Mutating an antibody Fv against Acetobacter PqqD

The target is PqqD from Acetobacter, a protein of pyrroloquinoline quinone biosynthesis. The site spans helical surfaces and neighbouring strands and loops, mixing hydrophobic and charged side chains.

Target sequence: MTEHTPSPAETEKALSGTAVTAPDNDLAGADASPKTPDAASFPESTVLKFRRGTRLQYDRVREQWFIQAPERAFFADPVAAEILQLVNGKRSLTALIDTLAAKFSAPRETIAQDVLRMTRDLADKQVLQAV

Starting Fv: VH: QVQLQESGGGLVNLGGSMTLSCVASGFNFSNSWMSWVRQTPEKTLELVAAIHANGRFKYYPDTLKGRVTISRDNAKKTLYLQMSSLNFEDTALYYCARAILADDPIDYWGQGTTVTVSS VL: DIELTQSPPSLPVSLGDQVSISCRSSQSIEDEDGNNNLHWYLQKPGQSPKLVIYKVSNRASGVPDRFSGSGSGTDFTLKISRVAAEDLGLYFCSQDKESRLTFGSGTKLEIK

All structures and binding changes here are computed from predicted interfaces, not measured. H: and L: mark the antibody's heavy and light chains, and unprefixed residues are the target's. Numbering is sequential along each chain. Each mutant is built on the running best and compared with it.

Mutant 1. H:N31D alters a CDR-H1 asparagine that hydrogen-bonds to the Glu63 backbone and rests against Pro78. The mutant underperforms badly in silico, with no reliable binding pose. Aspartate cannot donate that hydrogen bond and brings negative charge near a glutamate, which probably explains the loss.

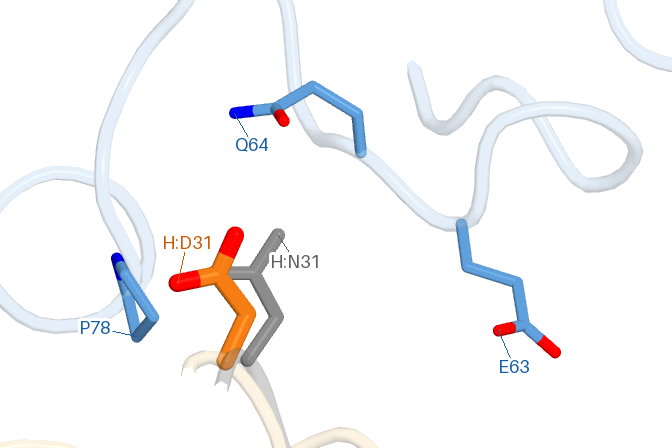
H:N31D overlaid on the earlier pose near Glu63, Gln64 and Pro78, with the old side chain gray, the new one orange and target residues blue. Only one of the repeated predictions is pictured each time, with dashes for its possible hydrogen bonds; the text follows the consensus of the predictions, so the two can differ.

Mutant 2. H:H52Y + L:E32S replaces a CDR-H2 histidine lying against Pro78, Val79 and Phe104, and a CDR-L1 glutamate salt-bridged to Arg91. The pair is predicted to be tolerated, without advantage, and is not kept. H:Tyr52 retains the packing, reaches Glu82 and hydrogen-bonds to the Pro78 backbone. L:Ser32 hydrogen-bonds to Arg91, while H:Asn54 leaves Val79. Gains and losses may cancel.

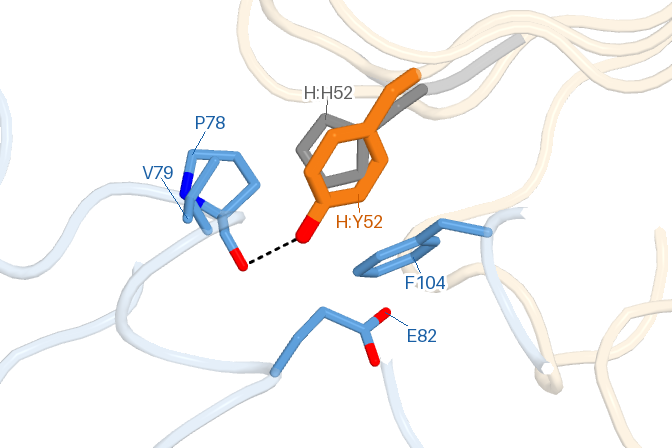
H:H52Y with Pro78, Val79, Glu82 and Phe104.

Mutant 3. H:F57I changes the CDR-H2 residue that packs against Phe104 and Ile111. By the model, this mutant is far less likely to bind, and its placement is uncertain. Isoleucine is also hydrophobic, so the patch seems to need the reach and flat face of a ring.

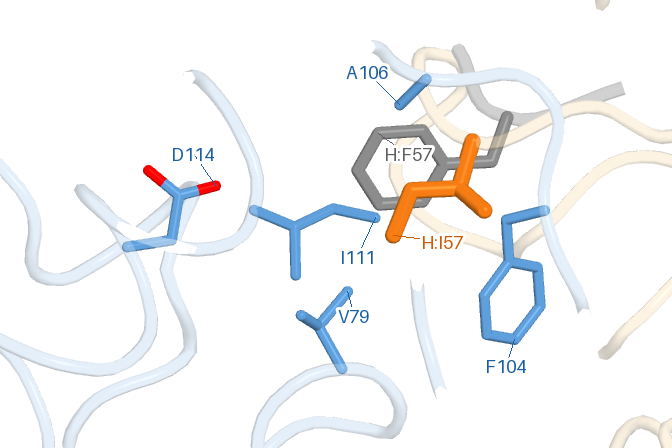
H:F57I with Val79, Phe104, Ala106, Ile111 and Asp114.

Mutant 4. H:N28D + H:R56L alters a CDR-H1 asparagine that lies against Glu63 and hydrogen-bonds to it through its own backbone, and a CDR-H2 arginine with no consistent contact. The combination is predicted to be severely damaging, and no dependable pose emerges. Both mutations make the Fv more negative, and H:Asp28 could repel Glu63, but their effects cannot be separated.

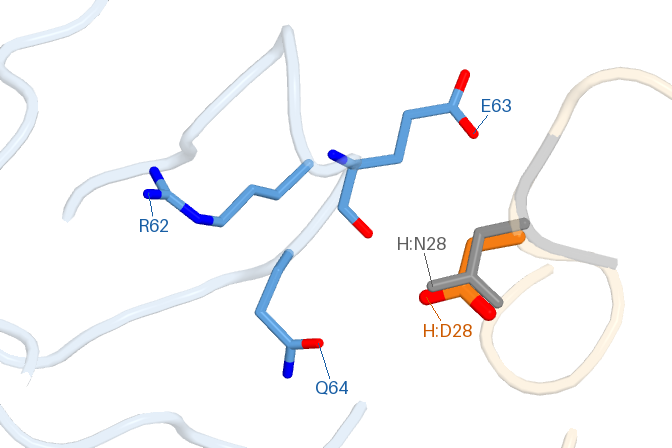
H:N28D overlaid on the earlier pose beside Arg62, Glu63 and Gln64.

Mutant 5. H:L101G removes the CDR-H3 side chain nestled against Trp65, Ala81 and Glu82. In silico it underperforms by a wide margin and cannot be placed with confidence. Glycine presumably leaves a hydrophobic gap and loosens the loop.

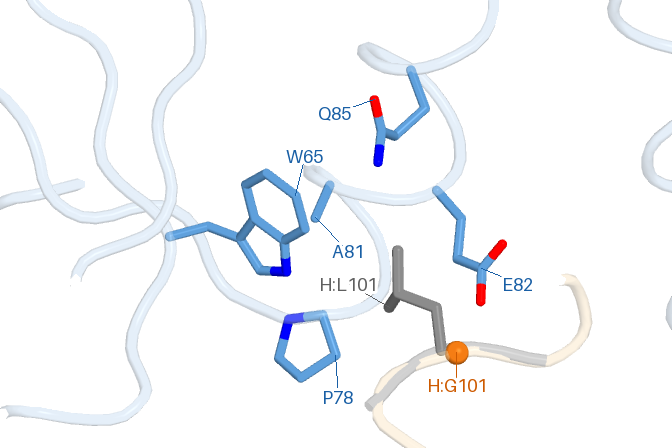
H:L101G overlaid on the earlier pose among Trp65, Pro78, Ala81, Glu82 and Gln85.

Mutant 6. L:D96R reverses the charge of a CDR-L3 residue that has no regular target partner. It outperforms the starting design in silico and becomes the running best. L:Arg96 only grazes Lys103, and elsewhere H:Asn28 gains a hydrogen bond to the Glu63 backbone. The arginine's own contact does not explain the gain, which may be indirect.

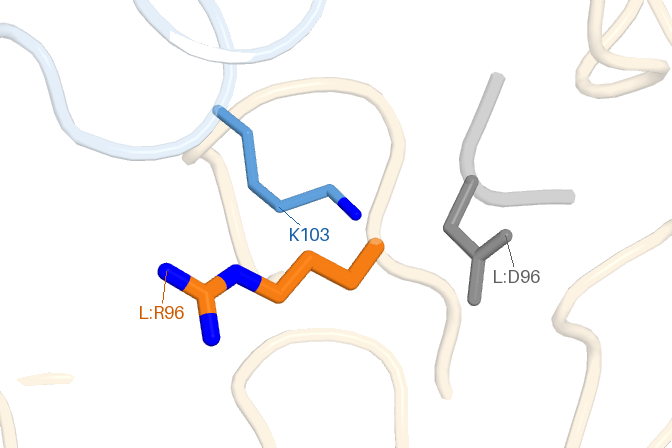
L:D96R with Lys103.

Mutant 7. H:I100P replaces a CDR-H3 isoleucine resting on Tyr58 and Trp65. The model finds binding much less likely and offers no trustworthy pose. Proline probably covers these rings less well, and its constrained backbone may distort the loop.

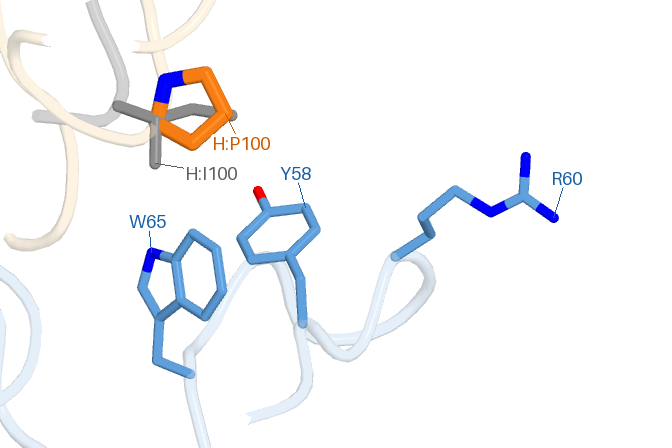
H:I100P with Tyr58, Arg60 and Trp65.

Mutant 8. H:R56T substitutes the CDR-H2 arginine, which in the running best forms a salt bridge with Asp114. The mutation is predicted to be damaging. H:Thr56 finds no lasting partner and the pose shifts: H:Leu101 meets Gln85, and H:Asn28 loses its bond to the Glu63 backbone. The long, positive side chain probably helps hold the Fv in position.

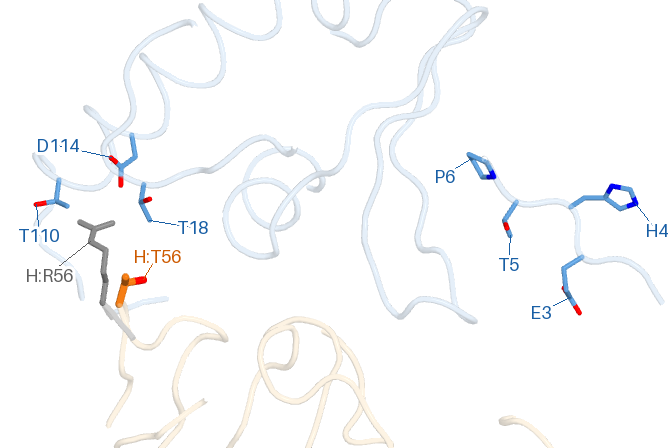
H:R56T with Thr110, Asp114 and residues near the target's N-terminus.

Mutant 9. H:A102E alters a CDR-H3 alanine that touches Lys103 and hydrogen-bonds through its backbone to Glu82. This mutant heavily underperforms in silico, leaving the binding mode unresolved. A larger, acidic side chain so near Glu82 is likely to crowd and repel it.

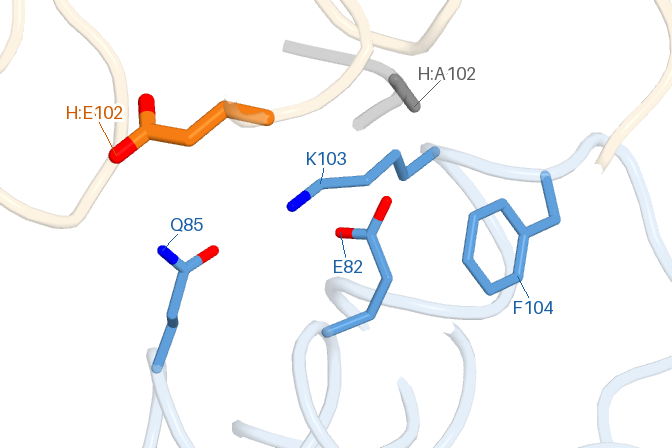
H:A102E overlaid on the earlier pose near Glu82, Gln85, Lys103 and Phe104.

Mutant 10. H:F27Y + H:R56P changes a CDR-H1 phenylalanine that just brushes Glu63, and the arginine paired with Asp114. Binding is far less likely, by the model, and no pose is convincing. Proline cannot make the salt bridge and may strain CDR-H2, though the tyrosine could also contribute.

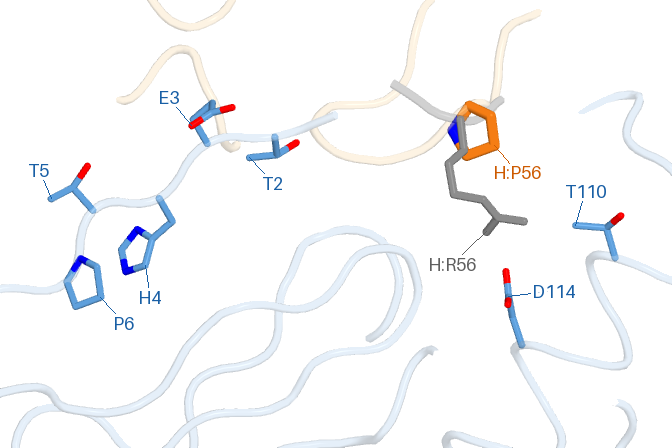
H:R56P with Thr110, Asp114 and the target's N-terminal residues.

Mutant 11. H:F57Y adds a hydroxyl to the ring now lying against Phe104, Ala106 and Ile111. Predicted to be advantageous, it joins L:D96R in the running best. H:Tyr57 stays on Phe104 and Ile111 and hydrogen-bonds to Asp114, although H:Ala102 loses touch with Lys103. Tyrosine appears to suit a hydrophobic patch with a carboxylate at its edge.

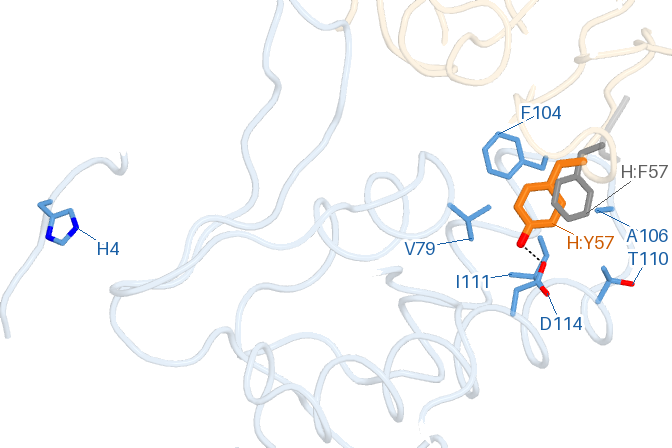
H:F57Y with Val79, Phe104, Ala106, Ile111 and Asp114.

Mutant 12. H:Y57F + H:L101S removes the hydroxyl bonded to Asp114 and replaces the leucine now touching Trp65, Pro78 and Glu82. The mutant underperforms sharply in silico, with no credible pose. The previous running best has a defined pose with H:Phe57 and differs from this mutant only at H:101. That implicates serine, probably too small and polar for the spot.

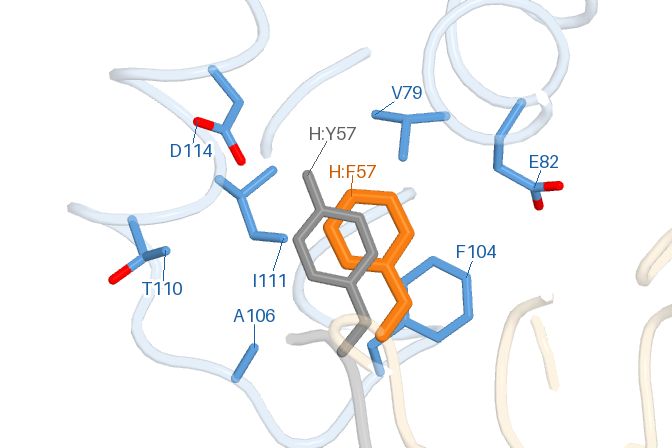
H:Y57F with Val79, Phe104, Ala106, Ile111 and Asp114.

Mutant 13. H:D103E lengthens a CDR-H3 aspartate that lies against Lys103 and forms a salt bridge with it. The change is predicted to be highly damaging. H:Glu103 keeps the bridge but sits near the like-charged Glu82, and H:Arg98 loses its salt bridge to Glu63. The extra methylene may unsettle the loop, so conserving charge is not enough.

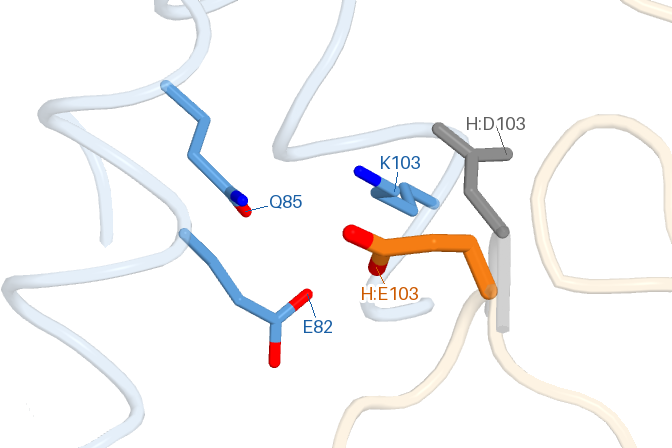
H:D103E with Glu82, Gln85 and Lys103.

Mutant 14. H:A53S + H:A102S adds hydroxyls to a CDR-H2 alanine resting on Pro78 and to the CDR-H3 alanine whose backbone bonds to Glu82. By the model, binding is much more likely, and both mutations enter the running best. H:Ser53 stays on Pro78. H:Ser102 keeps the backbone bond, adds a side-chain hydrogen bond to Glu82 and meets Phe104. H:His52 also bonds to Glu82, H:Tyr57 reaches Val79, and the H:Lys58 backbone pairs with that of Ser105 as H:Tyr59 leaves it. The richer network around Glu82 is a plausible cause, but neither serine is tested alone.

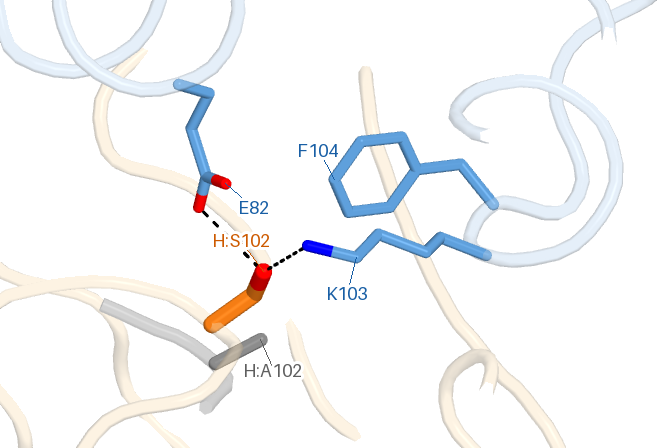
H:A102S with Glu82, Lys103 and Phe104.

Mutant 15. H:S53F + H:Y57R replaces the serine on Pro78 and the tyrosine that covers Val79, Phe104, Ala106 and Ile111 while bonding to Asp114. The model predicts severe damage. In a shifted pose, H:Phe53 touches Pro78 and Val79, while H:Arg57 lies against Leu27, Ala28, Phe104 and Ala106. H:Leu101 gains Gln85, but H:His52 loses Pro78, Val79 and its bond to Glu82. Added bulk at H:53, the missing ring at H:57, or both may displace CDR-H2.

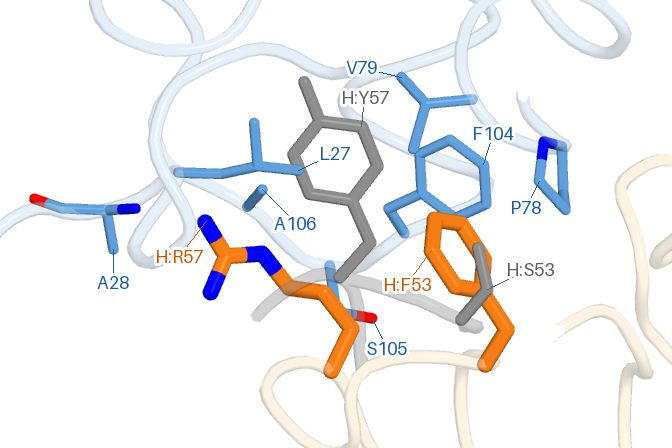
H:S53F + H:Y57R with Leu27, Ala28, Pro78, Val79, Phe104 and Ala106.

Mutant 16. H:N54H changes a CDR-H2 asparagine that rests on Val79. It underperforms in silico and is not kept. H:His54 still touches Val79, so the contacts offer no explanation.

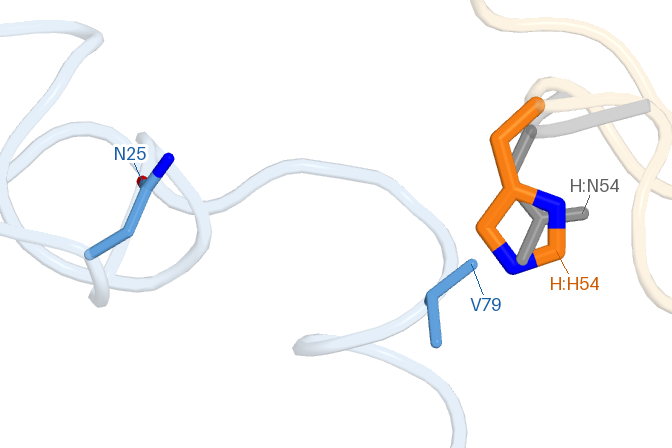
H:N54H with Asn25 and Val79.

The overall best is mutant 14, carrying H:A53S + H:F57Y + H:A102S + L:D96R. It far outperforms the starting design in silico, and its interface is predicted with confidence.

Final Fv: VH: QVQLQESGGGLVNLGGSMTLSCVASGFNFSNSWMSWVRQTPEKTLELVAAIHSNGRYKYYPDTLKGRVTISRDNAKKTLYLQMSSLNFEDTALYYCARAILSDDPIDYWGQGTTVTVSS VL: DIELTQSPPSLPVSLGDQVSISCRSSQSIEDEDGNNNLHWYLQKPGQSPKLVIYKVSNRASGVPDRFSGSGSGTDFTLKISRVAAEDLGLYFCSQRKESRLTFGSGTKLEIK

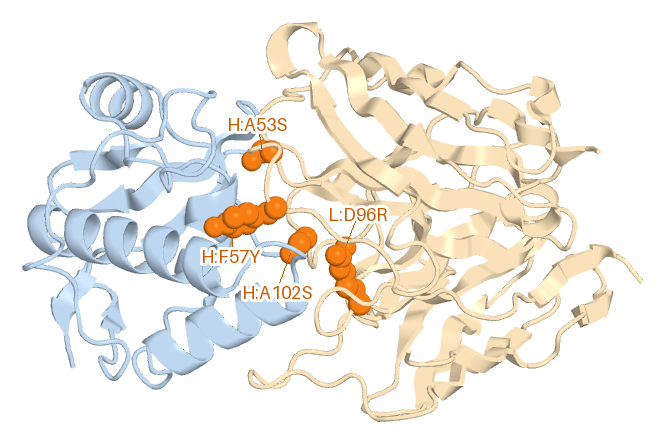
The final complex, with the target pale blue, the Fv pale orange and side chains that differ from the start as orange spheres.

The predictions favor an interface carried mainly by CDR-H2 and CDR-H3. They call for substantial aliphatic side chains at H:100 and H:101, against Tyr58, Trp65 and Ala81. An aromatic ring at H:57 suits Phe104 and Ile111, preferably tyrosine, which also bonds to Asp114. Arginine is preferred at H:56 and, for unclear reasons, at L:96. Serines at H:53 and H:102 are favored as a pair, with H:Ser102 and H:His52 hydrogen-bonding to Glu82.

The best modelled interface also keeps H:Asn28, H:Asn31 and H:Arg98 at Glu63, the short H:Asp103 at Lys103, and L:Glu32 and L:Asp33 at Arg91. The predictions argue against new acidic side chains near Glu63 or Glu82, a longer acid at H:103, a small residue at H:101, proline at H:100, histidine at H:54 and loss of the ring at H:57.